# Design review: a minibinder against an Endozoicomonas carboxypeptidase-like regulatory domain-containing protein

The starting design was a helical minibinder of 63 residues that laid its second and third helices against the target, a carboxypeptidase-like regulatory domain-containing protein from Endozoicomonas.

Target sequence: MSIFDVGKMCTFSKISGVILNNGQPVAGAKIIRETRYEKTFSDQAVTDDNGYFEMPALFVRSIAKFLPMEFGAWQSMKIVLDGTEHKIWGATKTSKEENSESKGKPLIVTCDLSDDEQVFQVSGETFFTKCKWDVEKDEPLFSDGVYFDDQIKDDNSEDVN

Starting design: MSEVEEYISKLEDLAERTRNPDLRYAIENMIHFLRRSKRRGVFSPNFLDFIEFFIDEMEERVR

The two are predicted to dock like this:
Amino acid sequence: MSIFDVGKMCTFSKISGVILNNGQPVAGAKIIRETRYEKTFSDQAVTDDNGYFEMPALFVRSIAKFLPMEFGAWQSMKIVLDGTEHKIWGATKTSKEENSESKGKPLIVTCDLSDDEQVFQVSGETFFTKCKWDVEKDEPLFSDGVYFDDQIKDDNSEDVN
Amino acid sequence: MSEVEEYISKLEDLAERTRNPDLRYAIENMIHFLRRSKRRGVFSPNFLDFIEFFIDEMEERVR
Repeated sequence: MSIFDVGKMCTFSKISGVILNNGQPVAGAKIIRETRYEKTFSDQAVTDDNGYFEMPALFVRSIAKFLPMEFGAWQSMKIVLDGTEHKIWGATKTSKEENSESKGKPLIVTCDLSDDEQVFQVSGETFFTKCKWDVEKDEPLFSDGVYFDDQIKDDNSEDVN
Repeated sequence: MSEVEEYISKLEDLAERTRNPDLRYAIENMIHFLRRSKRRGVFSPNFLDFIEFFIDEMEERVR
């Protein structure tokens, strides 16, 4: 194995999907995507008449791929519509692999501007997003503590009067 | 070293202050990640920059 194999590390997987506002496609909306890995990279897309967009996978090339170091990239996307910005995606990408956001499947999303941001994890990566896609969210590791079942609470019905 | 301890301290404060359990979990998950990385003692400028961005994002949300 060559120690100079400079491989690509994925900072944002290919993403496609539909932008909605209150259930209605948003045509002609500008999508501004950013990734941060030491430096910020930005690219743009515009939704079509059906609210559809498509943006390529983004990579950085570094020998750090083969070093025993943690990988971290920040991801963001916002929609610019009529001069107003709408954050739709913020995420940590700690995997170097393509499609870690979607557990190996293509990342195909539906994002409704009228939805609230949700916070969850997929494969240990945290997402702050209005977007939904076909993926099973992680279960919290330290919320599995055992609590007394409130439905079994001591039911001493008093013969009171 | 001392930078990472400062980052962990900031994150612990943010986790304590937020009332959103999902956000708290995300912050605590990052703390765990940092402690594991601290035990291994390997930090790059990229990783420190990434953690600073994460802290900034949490500060906006915990407000």

Helix 3 supplied most of the interface. Its F50, F53, F54 and M58 covered a surface that included target A73, W74, T92 and F128, while its D49, E60 and R61 formed salt bridges with target R36, K87 and E117, respectively. On helix 2, Y25 and E28 met the target loop around F142, and F33 and S37 reached target E70.

All structures and outcomes here were computed, and none was measured. Each round mutated the working design, meaning the best one up to that point, and only mutations from an improving round were carried forward.

## Helix 3 and the surface around target W74

Round 1 made N46D in helix 3, where the asparagine had rested on target Y37 and E38 and hydrogen-bonded to the backbone of target G72. The binder with N46D was predicted to roughly match the working design. The aspartate stayed against Y37 and E38, but lost the hydrogen bond and put its negative charge near that of E38. Neither change appeared to cost much.

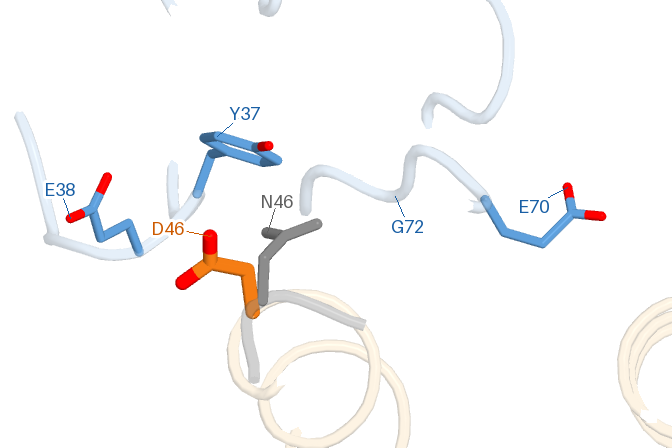
N46D beside target Y37, E38, E70 and G72, with the old side chain in gray, the new one in orange and target residues in blue. Each close-up shows one of several predicted models, with close polar atoms joined by dashes; the description keeps to bonds found in a majority of the models.

Round 2 combined N46R, F50Y and E60A. Binder N46 had met target Y37, E38 and G72, F50 had lain across target G72, A73, T92 and T94, and E60 had paired with target K87. The predicted affinity conferred by these mutations trailed that of the working design by a wide margin. No reliable bound arrangement emerged. A bulky arginine, a hydroxyl on an interface ring and a missing salt bridge were all plausible causes, but could not be separated.

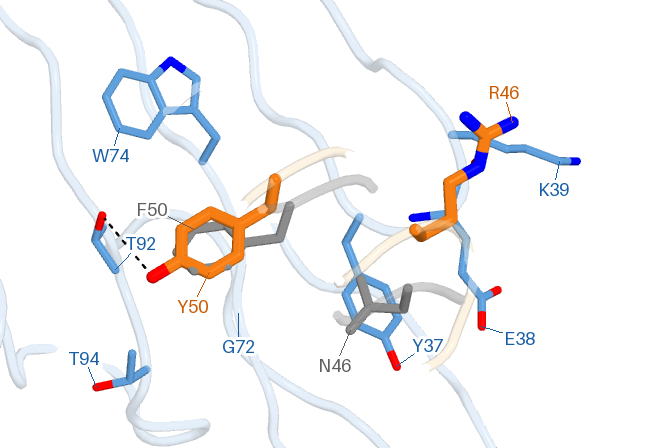
F50Y and N46R with target Y37, E38, G72, W74, T92 and T94.

Round 3 made E57V, replacing a helix 3 glutamate that lay against target W74. After E57V, the computed affinity for the target was lower. Valine still touched W74, but binder Y25 lost its hydrogen bond to the backbone of target L141, and binder F33 left target T94. A short, β-branched residue suits a helix less well than glutamate and may have altered how the binder sat.

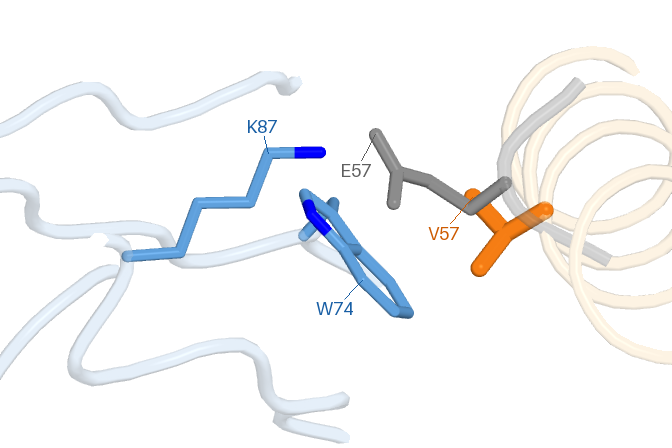
E57V with target W74 and K87.

Round 4 introduced F47R, D49K and F50R into helix 3. F47 had touched target E70, D49 had paired with target R36, and F50 had covered the patch around target A73. Predicted binding after these mutations was far weaker. The binder could not be placed with confidence. Likely contributors were the exchange of two nonpolar rings for charges and repulsion between the new lysine and target R36.

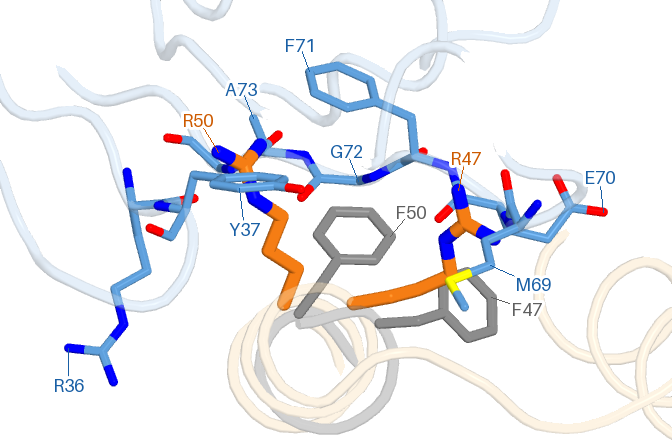
F50R and F47R, laid onto the earlier design's pose, with target R36, Y37 and M69 through W74.

Round 5 combined binder R36P, F54N and E60N. The binder's R36, in helix 2, had made no lasting target contact, whereas F54 had rested on target W74 and T92 and E60 had paired with target K87. The binder with these mutations was predicted to underperform the working design badly. N54 kept only T92, P36 and N60 held no stable contact, and binder Y25 lost its hydrogen bond to target L141. New hydrogen bonds to target Q121 and E38 did not compensate. The lost ring, the lost salt bridge or a helix-disrupting proline could each have been responsible.

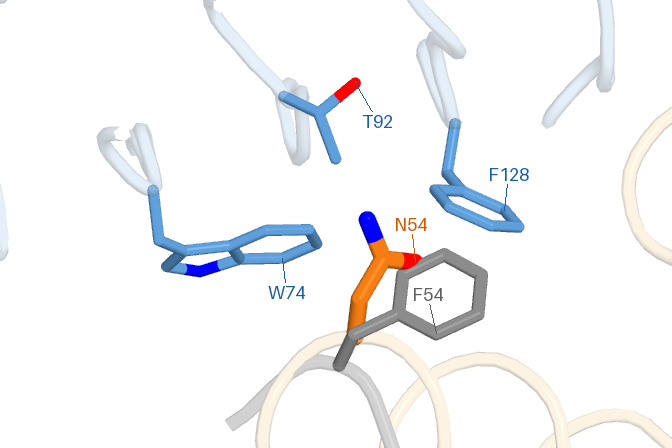
F54N with target W74, T92 and F128.

## Helix 2 and the strands around target F128

Round 6 made L23Q in helix 2, where the leucine had only grazed target V119 and F128. The modelled affinity conferred by L23Q fell far short of the working design's. Glutamine kept just a faint contact with V119, a change too small to explain the result. The leucine may have supported the binder's own fold or sheltered a nonpolar edge of the interface.

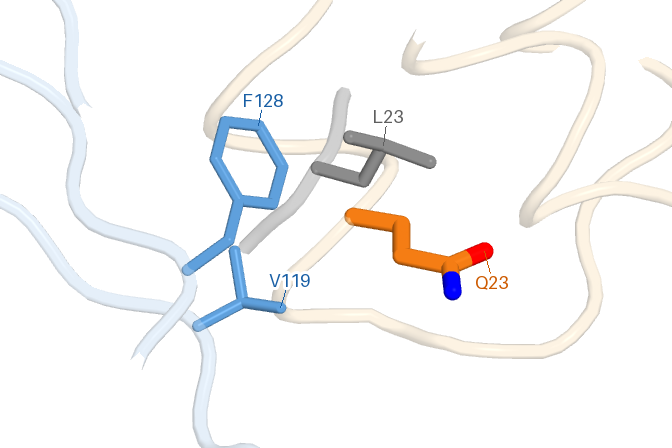
L23Q with target V119 and F128.

Round 7 made Y25Q in helix 2. The tyrosine had lain against target Q121, P140 and F142 and hydrogen-bonded to the backbone of target L141. After Y25Q, the predicted affinity was about the same. Glutamine gave up F142 but kept the backbone bond and added one to Q121, while binder A26 settled against target T126. Polar contacts seemed able to stand in for the ring.

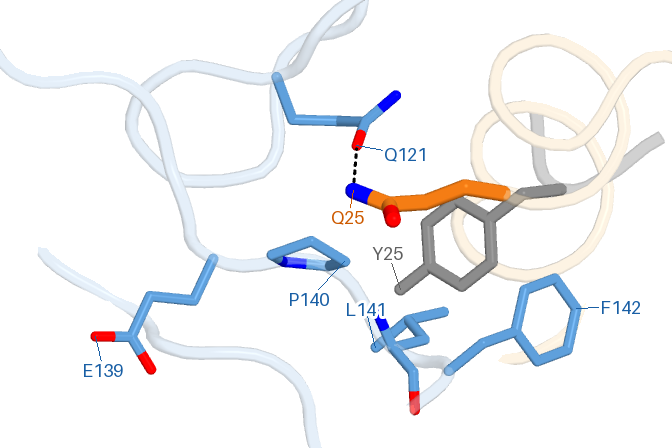
Y25Q with target Q121, P140, L141 and F142.

Round 8 made R40W at a helix 2 position with no persistent target contact. Computed binding after R40W was essentially unchanged. Tryptophan found no steady partner either, and binder F33 lost touch with target T94. The added nonpolar surface presumably had nothing to bury itself against.

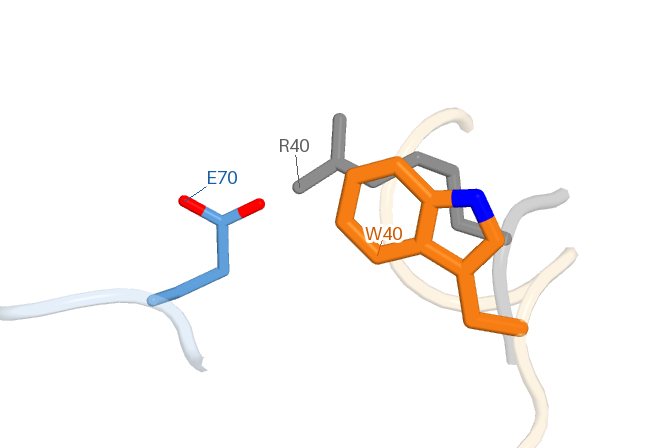
R40W with target E70.

Round 9 made M58F, replacing the helix 3 methionine that rested on target F128. The binder with M58F was predicted to fall far behind the working design. The ring still met F128, and binder F54 gained target T126, but binder F50 lost target T94. This suggested that a rigid ring shifted the helix's packing where a flexible methionine had fitted, although the contact changes were modest for so large a loss.

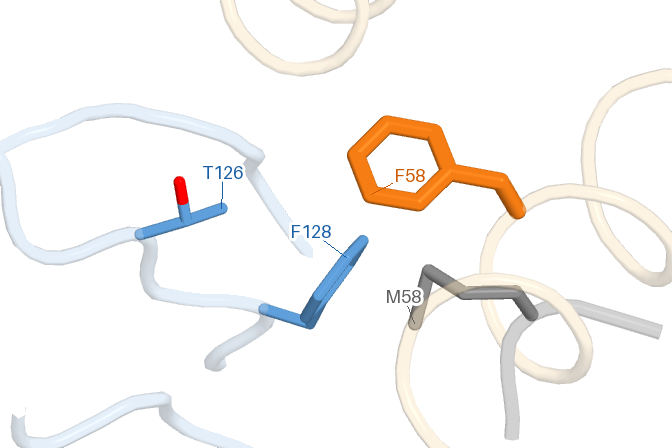
M58F with target T126 and F128.

## The polar contacts at target Q121, Y37 and R36

Round 10 combined Y25N, N46S and F53Q. Binder Y25 had met target Q121 and the P140–F142 loop, N46 had met target Y37, E38 and G72, and F53 had lain against target R36 and W74. The predicted affinity conferred by these mutations exceeded that of the working design, and all three were carried forward.

Binder N25 hydrogen-bonded to target Q121 and the L141 backbone, S46 hydrogen-bonded to target Y37, and Q53 kept both of the old ring's partners. Binder F50 also gained packing and a backbone hydrogen bond with target W74. Smaller polar side chains may have let the helices seat more closely, but no single mutation could be credited.

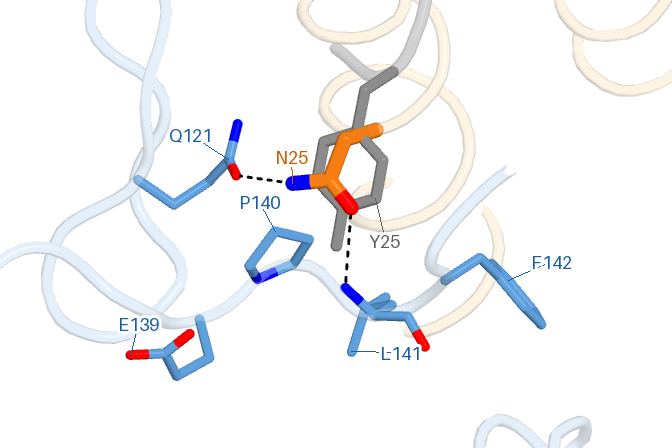
Y25N with target Q121, P140, L141 and F142.

Round 11 combined N25I, H32R and R61N. On helix 2, N25 had hydrogen-bonded to target Q121 and L141, and H32 had leaned on L141. On helix 3, R61 had paired with target E117 and touched target F128, though it lay near the like charge of target K87. After these mutations, the modelled affinity was far lower. The complex was too uncertain to show new contacts. Isoleucine's side chain cannot hydrogen-bond and asparagine cannot form a salt bridge, so both helices may have lost an anchor.

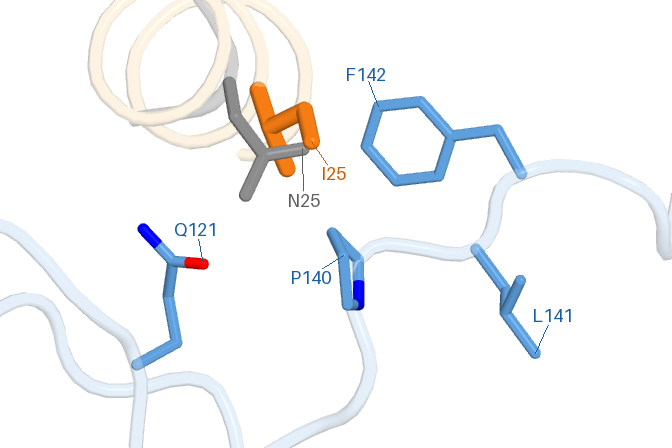
N25I with target Q121, P140, L141 and F142.

Round 12 introduced R24H, N25S and E28K into helix 2. R24 had lacked a steady partner, N25 had bonded to target Q121 and L141, and E28 had only brushed L141. Predicted binding after these mutations was about the same. Serine preserved the asparagine's hydrogen bonds, H24 reached target F142 and S143, K28 rested on L141, and binder L23 closed on target V119. The retained bonds may have mattered more than the extra packing, which brought no net gain.

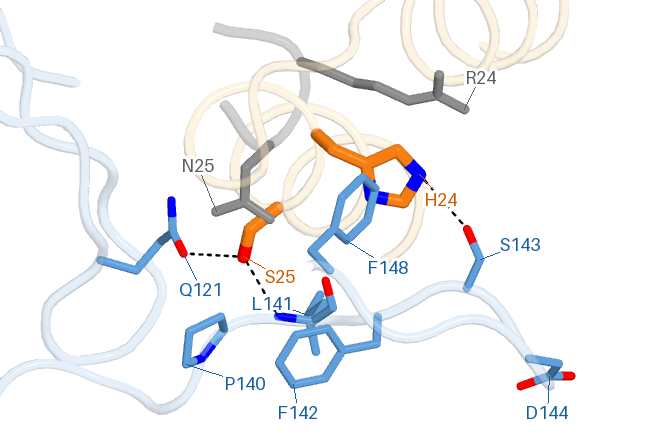
N25S and R24H with target Q121, P140, L141, F142 and S143.

Round 13 combined S37K, R39Q and Q53E. Binder S37 had hydrogen-bonded to target E70, R39 had skimmed target D159, and Q53 had lain against target R36 and W74. The binder with these mutations was predicted to be about level with the working design. K37 formed a salt bridge with E70, Q39 made no lasting contact, and E53 paired with target R36 and hydrogen-bonded to W74. However, binder D49 lost its own bridge to target R36, and binder S46 lost its bond to target Y37. The new interactions appeared largely to replace existing ones.

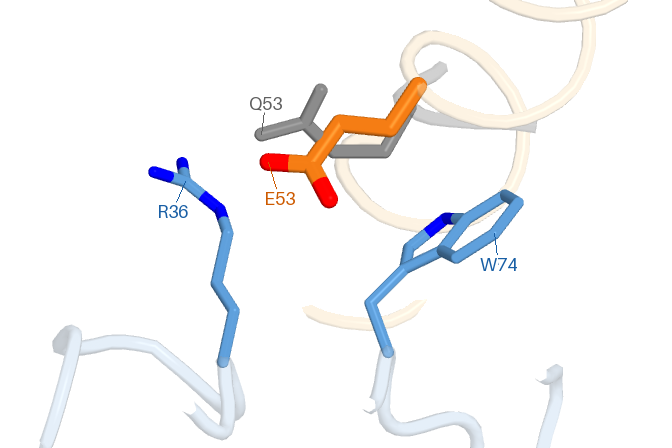
Q53E with target R36 and W74.

## The packing surfaces at target T126 and A73

Round 14 combined D22N, A26G and Q53G. On helix 2, D22 had touched target V119, and A26 had sat just within reach of target V119, Q121 and T126. Binder Q53 had rested on target R36 and W74. The computed affinity conferred by these mutations lagged far behind that of the working design. N22 kept V119 and G26 remained marginal, but both G53 and binder F50 lost target W74, and binder N29 left target Q121. Glycines in both helices may have loosened the fold as well as removing packing surface.

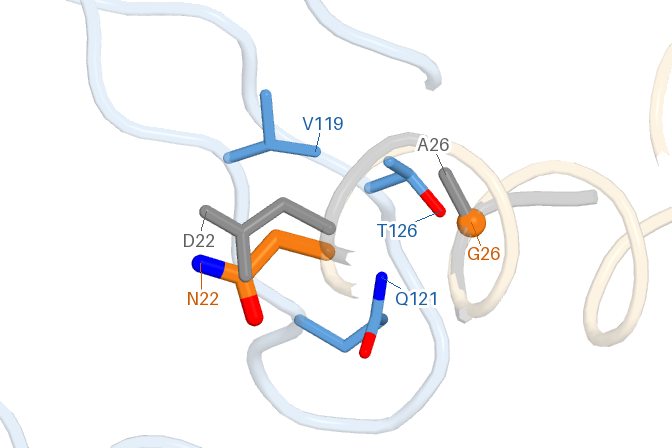
D22N and A26G with target V119, Q121 and T126.

Round 15 made R24K, A26L and R39K in helix 2. R24 had no stable partner, A26 had lightly met target V119, Q121 and T126, and R39 had grazed target D159. After these mutations, the predicted affinity was much lower. Neither lysine engaged steadily, while L26 pressed against target V119, Q121, T126 and F128. Binder N25 lost its hydrogen bond to Q121, and binder N29 switched its bond from the backbone of target G124 to Q121. Crowding by leucine was a likely cause, though A26L was never tested alone.

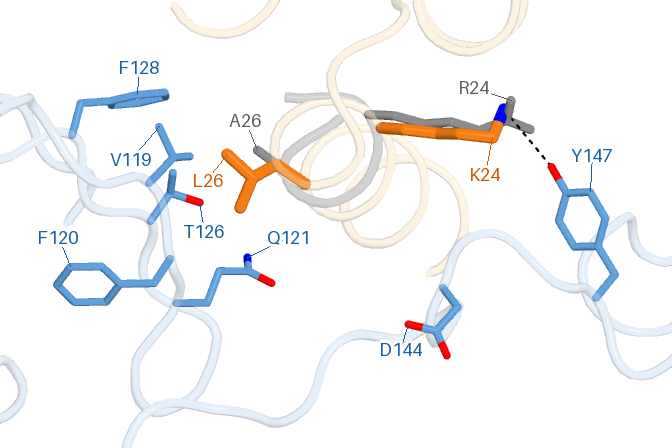
A26L and R24K with target V119, Q121, T126, F128, D144 and Y147.

Round 16 made F50M in helix 3. The phenylalanine had covered target G72, A73, W74, T92 and T94, with a backbone hydrogen bond to W74. Predicted binding after F50M was stronger, and the mutation was carried forward. Methionine released W74 but kept the rest of the patch. Binder L23 gained target V119 and binder E28 hydrogen-bonded to target Y147, while binder N29 and S46 lost their bonds to target G124 and Y37. A flexible but still nonpolar side chain may have filled the patch while letting helix 2 settle differently.

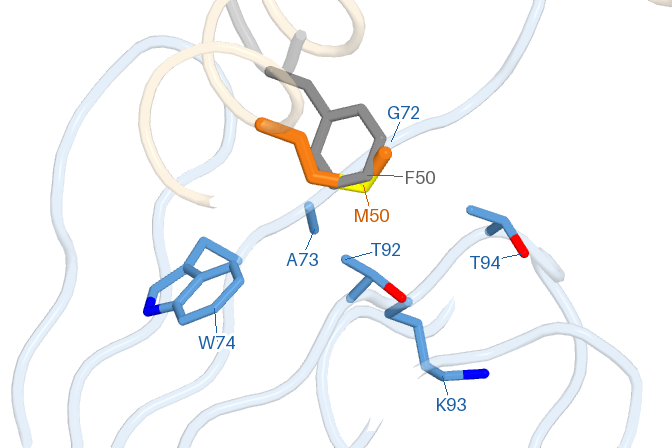
F50M with target G72, A73, W74, T92 and T94.

## The interface as a whole

The best design overall came from round 16. It carried Y25N, N46S, F50M and F53Q, and was predicted to bind better than the starting design, with a confidently modelled interface.

Final design: MSEVEEYISKLEDLAERTRNPDLRNAIENMIHFLRRSKRRGVFSPSFLDMIEQFIDEMEERVR

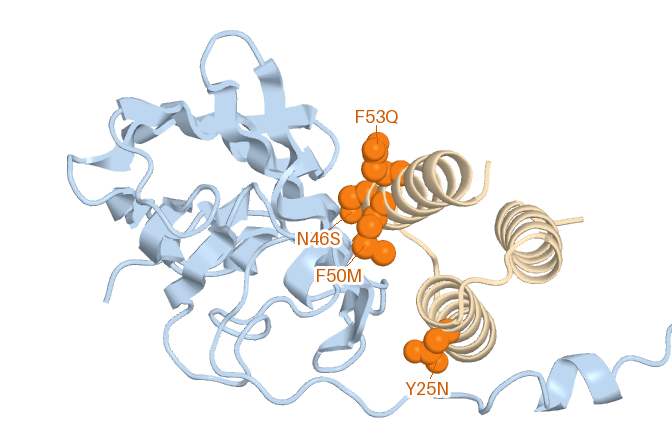
The whole final complex, with the target in pale blue, the binder in pale orange and the side chains that differ from the start as orange spheres.

The predictions favored a nonpolar stripe along helix 3, with binder positions 47, 50, 54 and 58 covering the target from F71 and A73 across T92 to F128. Methionine did better than phenylalanine at both 50 and 58. Single mutations also favored leucine over glutamine at binder position 23, despite its light contact, and glutamate over valine at 57, beside target W74.

Around that stripe, the predictions favored polar binder residues: a hydrogen-bonding side chain at 25 for target Q121 and the L141 backbone, a compact one at 46, and glutamine or glutamate at 53. The best design also retained the salt bridges from binder D49, E60 and R61, although none was tested alone.

The changes to avoid, on the weaker evidence of combined mutations, were positive charges at binder positions 46 to 50, a small polar residue at 54, a bulky one at 26, and glycine or proline within the helices. Added contacts at the margins brought no net predicted gain in rounds 12 and 13. Overall, the predictions favored flexible nonpolar side chains at the center, bordered by modestly sized hydrogen-bonding ones.